The target is an SH3b domain-containing protein.

Target sequence: MTPQQPFGTVVSSIGVNLRRYPSTDSVILGTLNKDAQVGLKSKVHAQDIDGNSIWYLLRDQAAWVAARHVDNTGQVPLSKDADGAG

Starting minibinder sequence: SEELLEAFEAQFGDPEIARRVLARGFREFGIDPKTAIKEVIELAKNDYALRITDSDGNVYYFMPADDGYVNIFRSDAKTGKIRVLTIPYLQ

The two are predicted to dock like this:
């Protein structure tokens, strides 16, 4: 039961980059400033950033952010467990 | 390069497993292996992804994870929308 969709809050003082795929090799699509809030659709294990290999797929835009820089407010399903139907 | 492809495939622990996962991913997305462009990307030390570009320009990233799954991220050529397909490779 997920009556409330999770969101994330950027906790990095320098913000976080939005990436096309979950790696720092990816093109940067944009940035979010500290305290910005975004909907989180799902998560995957991908590139390790400072000991954290989780990356979040954003709900309302086609981009990934490293979880290292984001606090979440609820359970975020793994992409394999989430319905990827658009 | 062939050396980089071998490094990517070694992440699966067994060449046969790598072949089956790639074949399944190509089949699931309808990618023609004869026309697809394959590029290995070193993401970090000992961490490789395979980037596939199909004849329509869609881009796919096959990224093995340490949880026994490979994630395949597709970016649509026209819209940029992302699809994720996750395939187990450890039994």
């Amino acid at each position: 039961m997920t009556p409330q969709q999770p969101f994330g809050t950027v906790v990095s003082s320098i913000g976080v980059n939005l990436r096309r795929y979950p790696s720092t090799d990816s093109v940067i699509l944009g940035t979010l400033n500290k305290d910005a809030q975004v909907g989180l659709k799902s998560k995957v294990h991908a590139q390790d950033i400072d000991g954290n290999s989780i990356w979040y797929l954003l709900r309302d835009q086609a981009a990934w952010v490293a979880a290292r820089h984001v606090d979440n407010t609820g359970q975020v399903p793994l992409s394999k467990d989430a319905d990827g139907a658009g | 390069s062939e050396e980089l492809l071998e490094a990517f495939e070694a992440q699966f622990g067994d060449p046969e497993i790598a072949r089956r996962v790639l074949a399944r991913g190509f089949r699931e997305f309808g990618i023609d292996p004869k026309t697809a462009i394959k590029e290995v990307i070193e993401l970090a030390k000992n961490d490789y992804a395979l980037r596939i570009t199909d004849s329509d320009g869609n881009v796919y990233y096959f990224m093995p994870a340490d949880d026994g799954y490979v994630n395949i991220f597709r970016s649509d050529a026209k819209t940029g929308k992302i699809r994720v397909l996750t395939i187990p490779y450890l039994q």

All structures and binding effects described here are computed predictions, not experimental measurements.

In the first trial, Ser55Lys/Tyr61Arg/Ser75Arg should bind far more tightly than the starting design. Arg61 keeps the tyrosine's packing against target Tyr21 and adds a salt bridge to target Asp25, the likeliest source of the gain. Arg75 is harder to rationalize, since it trades a hydrogen bond to target Arg20 for a like charge beside it, and Lys55 makes no lasting contact. All three mutations carry forward into the template, the best design so far, on which each new trial is built.

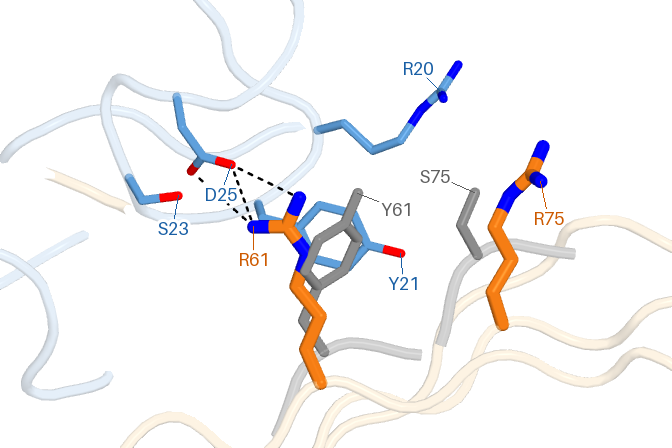
Tyr61Arg and Ser75Arg with target Arg20, Tyr21, Ser23 and Asp25, showing old side chains in gray, new ones in orange and target residues in blue. Throughout, dashed lines are the polar contacts of just the one model drawn; some don't hold up in repeat predictions, and the text doesn't count them.

Swap in Arg75Leu/Val84Thr/Thr86Phe and the binder is predicted to end up much weaker than the template. Beforehand, Arg75 lies near target Arg20, Val84 grazes target Ser79 and Gly84, and Thr86 rests on target Lys80. The variant cannot be placed reliably on the target, so there are no new contacts to explain the loss. The template stands.

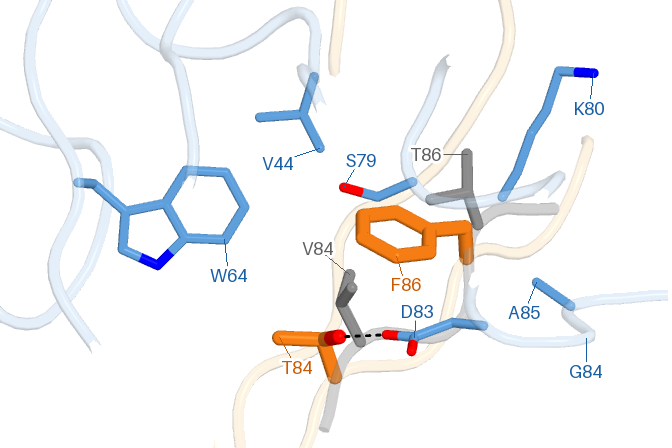
Thr86Phe and Val84Thr with target residues including Val44, Trp64, Ser79 and Lys80.

For Asp47Gln/Ala49Val/Thr86Phe, the computed verdict is a more stable complex. On strand 5, Phe86 reaches target Val44 and Ser79 as well as Lys80, plausibly covering nonpolar surface that threonine leaves open. On strand 2, binder Asp47 only brushes target Gln47, whereas the new glutamine lies against target Asp48 and hydrogen-bonds to its backbone; shedding a negative charge there may also help. Val49 just reaches target Asp25. The credit cannot be divided, but Phe86 is evidently tolerated in this company. This becomes the template.

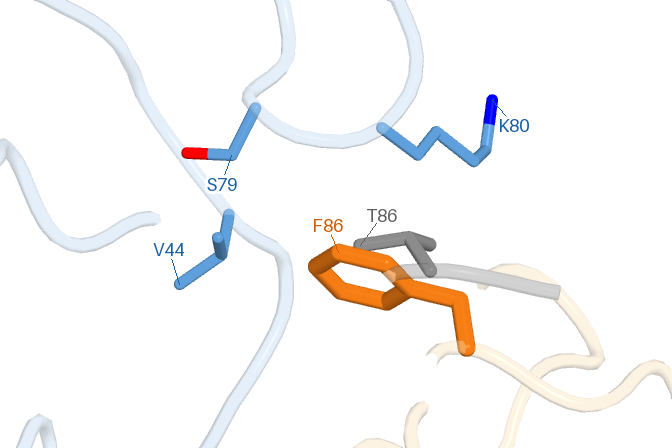
Thr86Phe with target Val44, Ser79 and Lys80.

The Lys34Arg/Glu42Arg/Ile72Val variant shows essentially unchanged predicted binding. These positions, in a loop and on strands 1 and 4, make no persistent target contact before or after, which may be why even a charge reversal passes unnoticed. The mutations are not kept.

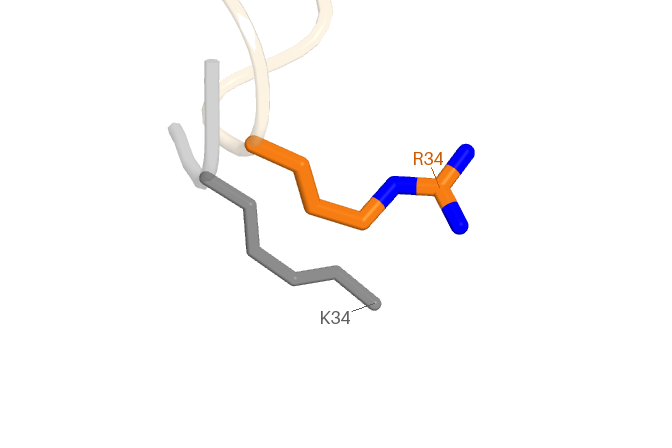
Lys34Arg, with no target residue near enough to draw.

The modelled effect of Ile17Thr/Asp76Ser/Arg83Glu on binding is about neutral. Position 17 is on helix 2, while 76 and 83 directly follow interface residues on strands 4 and 5. Neighbors along a strand usually point opposite ways, and none of the old or new side chains engages the target. The template is unchanged.

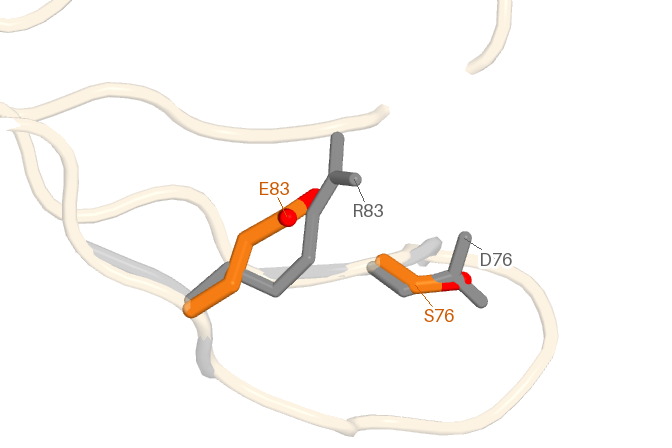
Arg83Glu and Asp76Ser, with no target residue within drawing range.

Arg61Tyr/Arg75Ser/Phe86Thr should bind far less tightly than the template, and is discarded. These restored starting residues still meet target Tyr21, Arg20 and Lys80, respectively. However, the salt bridge to target Asp25 is gone, as is the reach of position 86 to target Val44 and Ser79. Both losses probably matter.

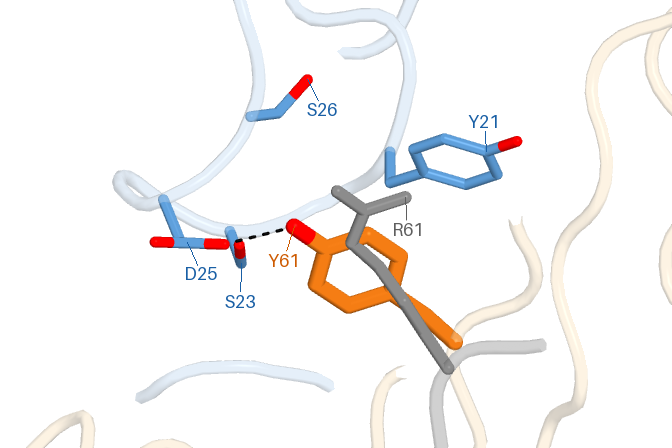
Arg61Tyr with target Tyr21, Ser23, Asp25 and Ser26.

Put in Val49Ala/Asn71Ser/Phe86Ile and we expect a much weaker binder, so the template stays. Ser71, on strand 4, preserves the asparagine's hydrogen bond to the backbone of target His45, while Ala49 gives up a marginal contact with target Asp25. Ile86 merely skims target Val44, Leu78 and Ser79, suggesting that hydrophobicity without the ring's shape is insufficient. The binder also shifts, and its Met63 comes off target Ala46 and Gln47.

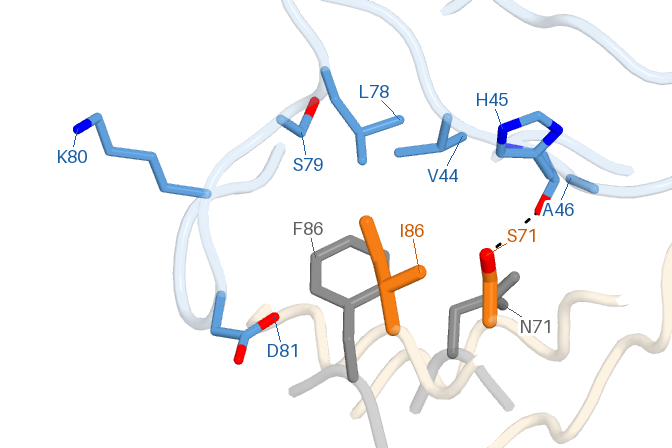
Phe86Ile and Asn71Ser with target residues including Val44, His45, Leu78, Ser79 and Lys80.

Arg75Lys/Ile82Gln/Phe86Thr is computed to be strongly destabilizing for binding and is dropped. Lys75 sits against target Arg20 much as arginine does. On strand 5, Ile82 lies across target Arg20 and Tyr21, but the polar glutamine loses the tyrosine, and Thr86 retains only target Lys80. Thinner nonpolar packing along this strand is a reasonable explanation.

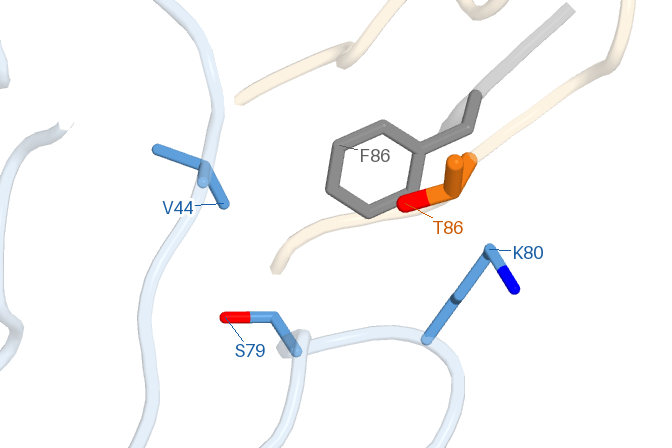
Phe86Thr with target Val44, Ser79 and Lys80.

The Val49Ala/Lys55Ser/Phe86Thr variant shows reduced binding in the prediction, leaving the template in place. Position 55 has no lasting contact either way, and Val49 has only its light touch on target Asp25 to lose. That points toward the missing ring over target Val44 and Ser79, although binder Leu43 and Gln47 also lose packing. The milder drop hints that the other mutations accompanying Phe86Thr in earlier trials carry their own cost.

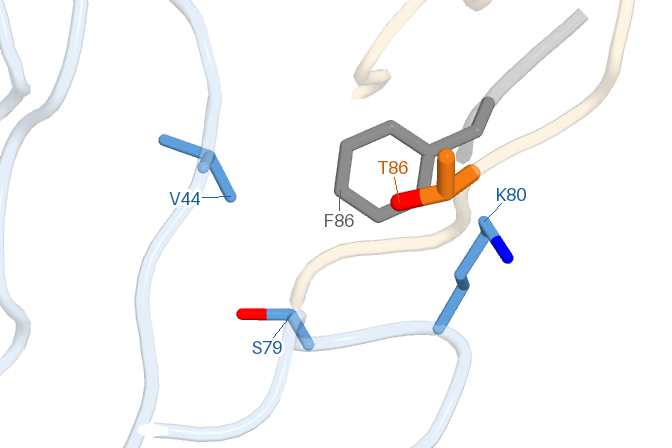
The Phe86Thr site beside target Val44, Ser79 and Lys80.

The predicted effect of Leu43Ser/Tyr69Trp/Phe86Glu is strongly negative. In the template, which is retained, Leu43 on strand 1 contacts target Ser23, Asp25 and Gln47, while Tyr69 and Phe86 both lean on target Lys80. The variant has no dependable bound arrangement, so it is only a guess that shrinking the leucine and putting a carboxylate near target Val44 are responsible.

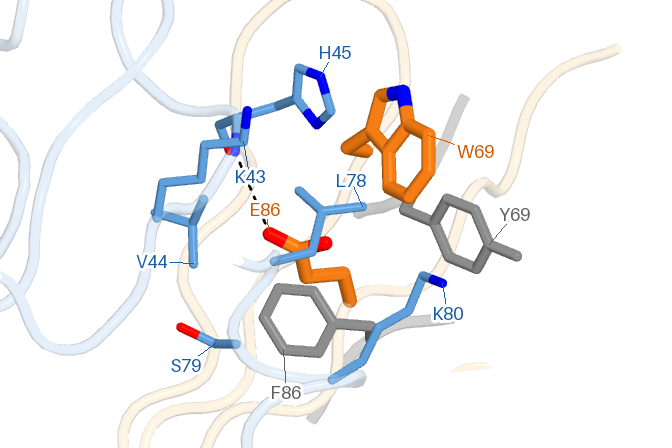
Phe86Glu and Tyr69Trp with target residues including Val44, His45, Ser79 and Lys80.

Arg61Pro/Asp66Leu/Phe86Asp should hold the target far less tightly, and is set aside. Pro61 still touches target Tyr21 but cannot pair with target Asp25, and proline generally fits strands poorly. Leu66 forfeits the loop's hydrogen bonds to target His45 and Ser53, and Asp86 contacts only target Lys80. Binder Arg51 picks up a salt bridge to target Asp25, apparently without making up the difference.

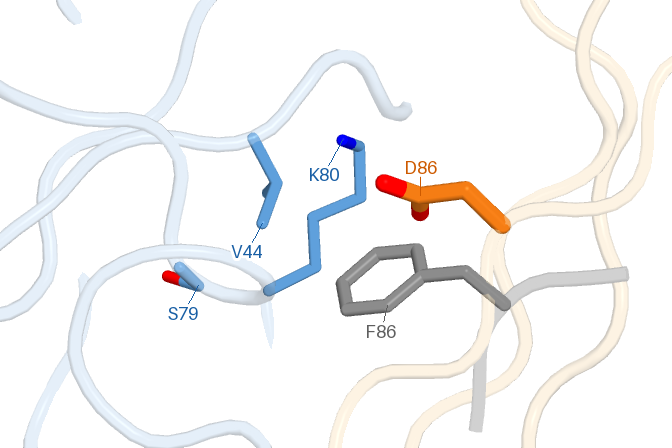
Phe86Asp with target Val44, Ser79 and Lys80.

With Gln47Arg/Met63Phe/Phe73Ile swapped in, the binder is expected to end up much weaker. The template's Gln47 bonds to the backbone of target Asp48, Met63 covers target Ala46 and Gln47, and Phe73 nestles among target Tyr21, Pro22 and Trp64. Reshaping these side chains may spoil the fit, but the variant's placement is too uncertain to tell. Nothing carries forward.

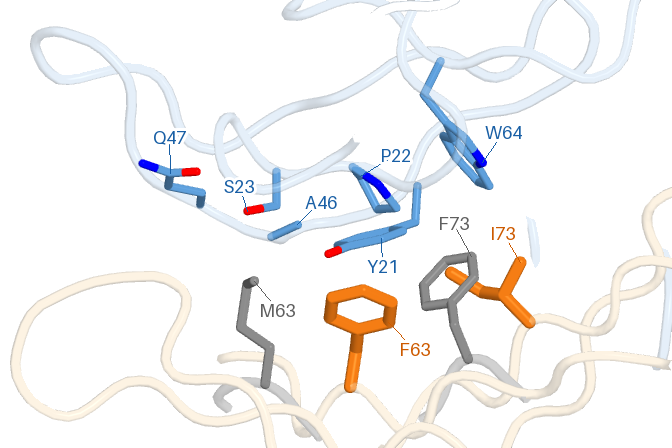
Met63Phe and Phe73Ile with target Tyr21, Pro22, Ser23, Ala46, Gln47 and Trp64.

For Ala44His/Gln47Asn/Asp67Leu, the modelled verdict is a far less stable complex, and the template holds. No trustworthy binding geometry emerges, so the reasons are conjecture. Histidine may crowd target Gln47, which Ala44 grazes; the shorter Asn47 may miss the backbone of target Asp48; and Leu67 replaces a polar loop residue resting on target His45.

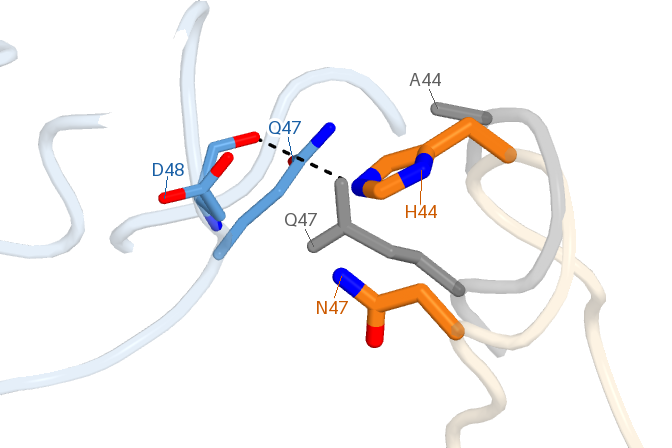
Binder Gln47Asn and Ala44His with target Gln47 and Asp48.

The Phe73Tyr/Ile82Trp/Phe86Met variant shows sharply reduced predicted binding and is not adopted. It adds a hydroxyl to the ring beside target Pro22 and Trp64, adds bulk by target Arg20 and Tyr21, and replaces the ring over target Val44 with a flexible chain. These surfaces may be particular about shape, though without a convincing docked structure no single mutation can be blamed.

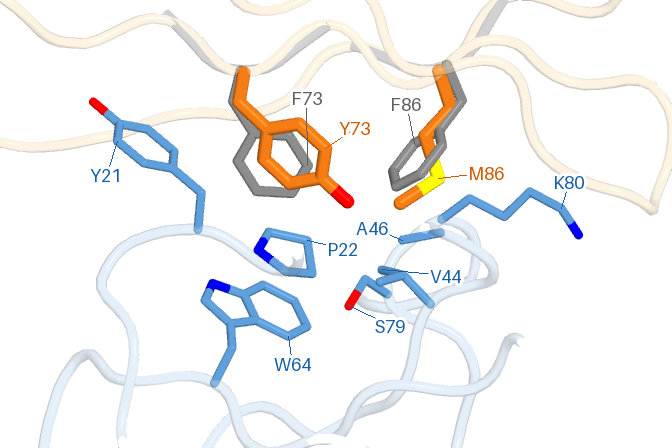
Phe73Tyr and Phe86Met overlaid on the template's pose, with target residues including Tyr21, Pro22, Val44, Trp64 and Lys80.

The computed effect of Asp66Arg/Asn71Thr/Arg75Asp on binding is strongly negative. Asp75 turns the like-charge pairing with target Arg20 into a salt bridge, and Thr71 keeps the bond to the backbone of target His45. But Arg66 loses the hydrogen bonds to target His45 and Ser53 and hardly reaches target Asp48. The binder shifts, taking Phe73 and Ile82 off target Tyr21, and these losses seem to outweigh the new ion pair. The template remains.

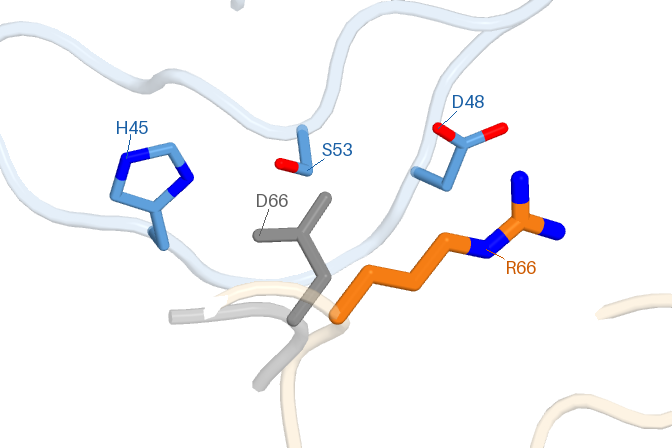
Asp66Arg with target His45, Asp48 and Ser53.

Glu28Lys/Arg51Lys/Pro64Val should bind more tightly than the template. None of these positions, on helix 2 and strands 2 and 3, holds a target contact before or after, so contacts do not explain the gain. Valine suits a strand better than proline and might steady the sheet, but it is not tested alone. All three mutations are kept.

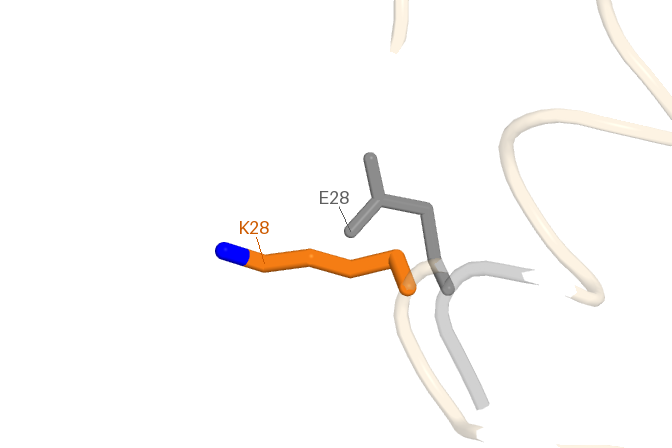
Glu28Lys, with no target residue close enough to show.

That variant is the best overall and is predicted to bind far better than the start. It carries Glu28Lys/Asp47Gln/Ala49Val/Arg51Lys/Ser55Lys/Tyr61Arg/Pro64Val/Ser75Arg/Thr86Phe.

Final sequence: SEELLEAFEAQFGDPEIARRVLARGFRKFGIDPKTAIKEVIELAKNQYVLKITDKDGNVYRFMVADDGYVNIFRRDAKTGKIRVLFIPYLQ

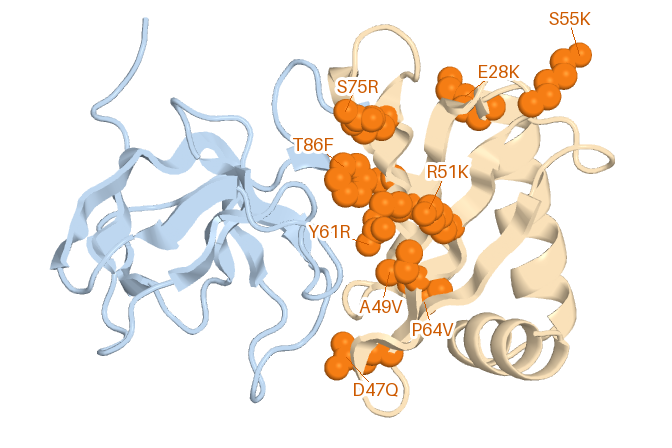
The whole final complex, with the target pale blue, the binder pale orange and side chains that differ from the start as orange spheres.

Against this target, the predictions favor a sheet face combining fitted nonpolar side chains with specific polar contacts. The packing comes from Phe86 over target Val44, Ser79 and Lys80, Phe73 among target Tyr21, Pro22 and Trp64, and Ile82 across target Arg20 and Tyr21, supported by binder Leu43, Met63 and Tyr69. The favored polar residues are Arg61 paired with target Asp25, Asp66 bonded to target His45 and Ser53, and the amides of binder Gln47 and Asn71 reaching the target backbone at Asp48 and His45.

The predictions disfavor combinations that replace the ring at binder position 86 with a small, aliphatic or acidic side chain, remove the positive charge at 61 or the hydrogen bonds at 66, or reshape 63, 73 and 82. Matching a nearby charge does not appear worth losing the packing around it. Because every trial changes several residues together, each of these single-position preferences remains an inference.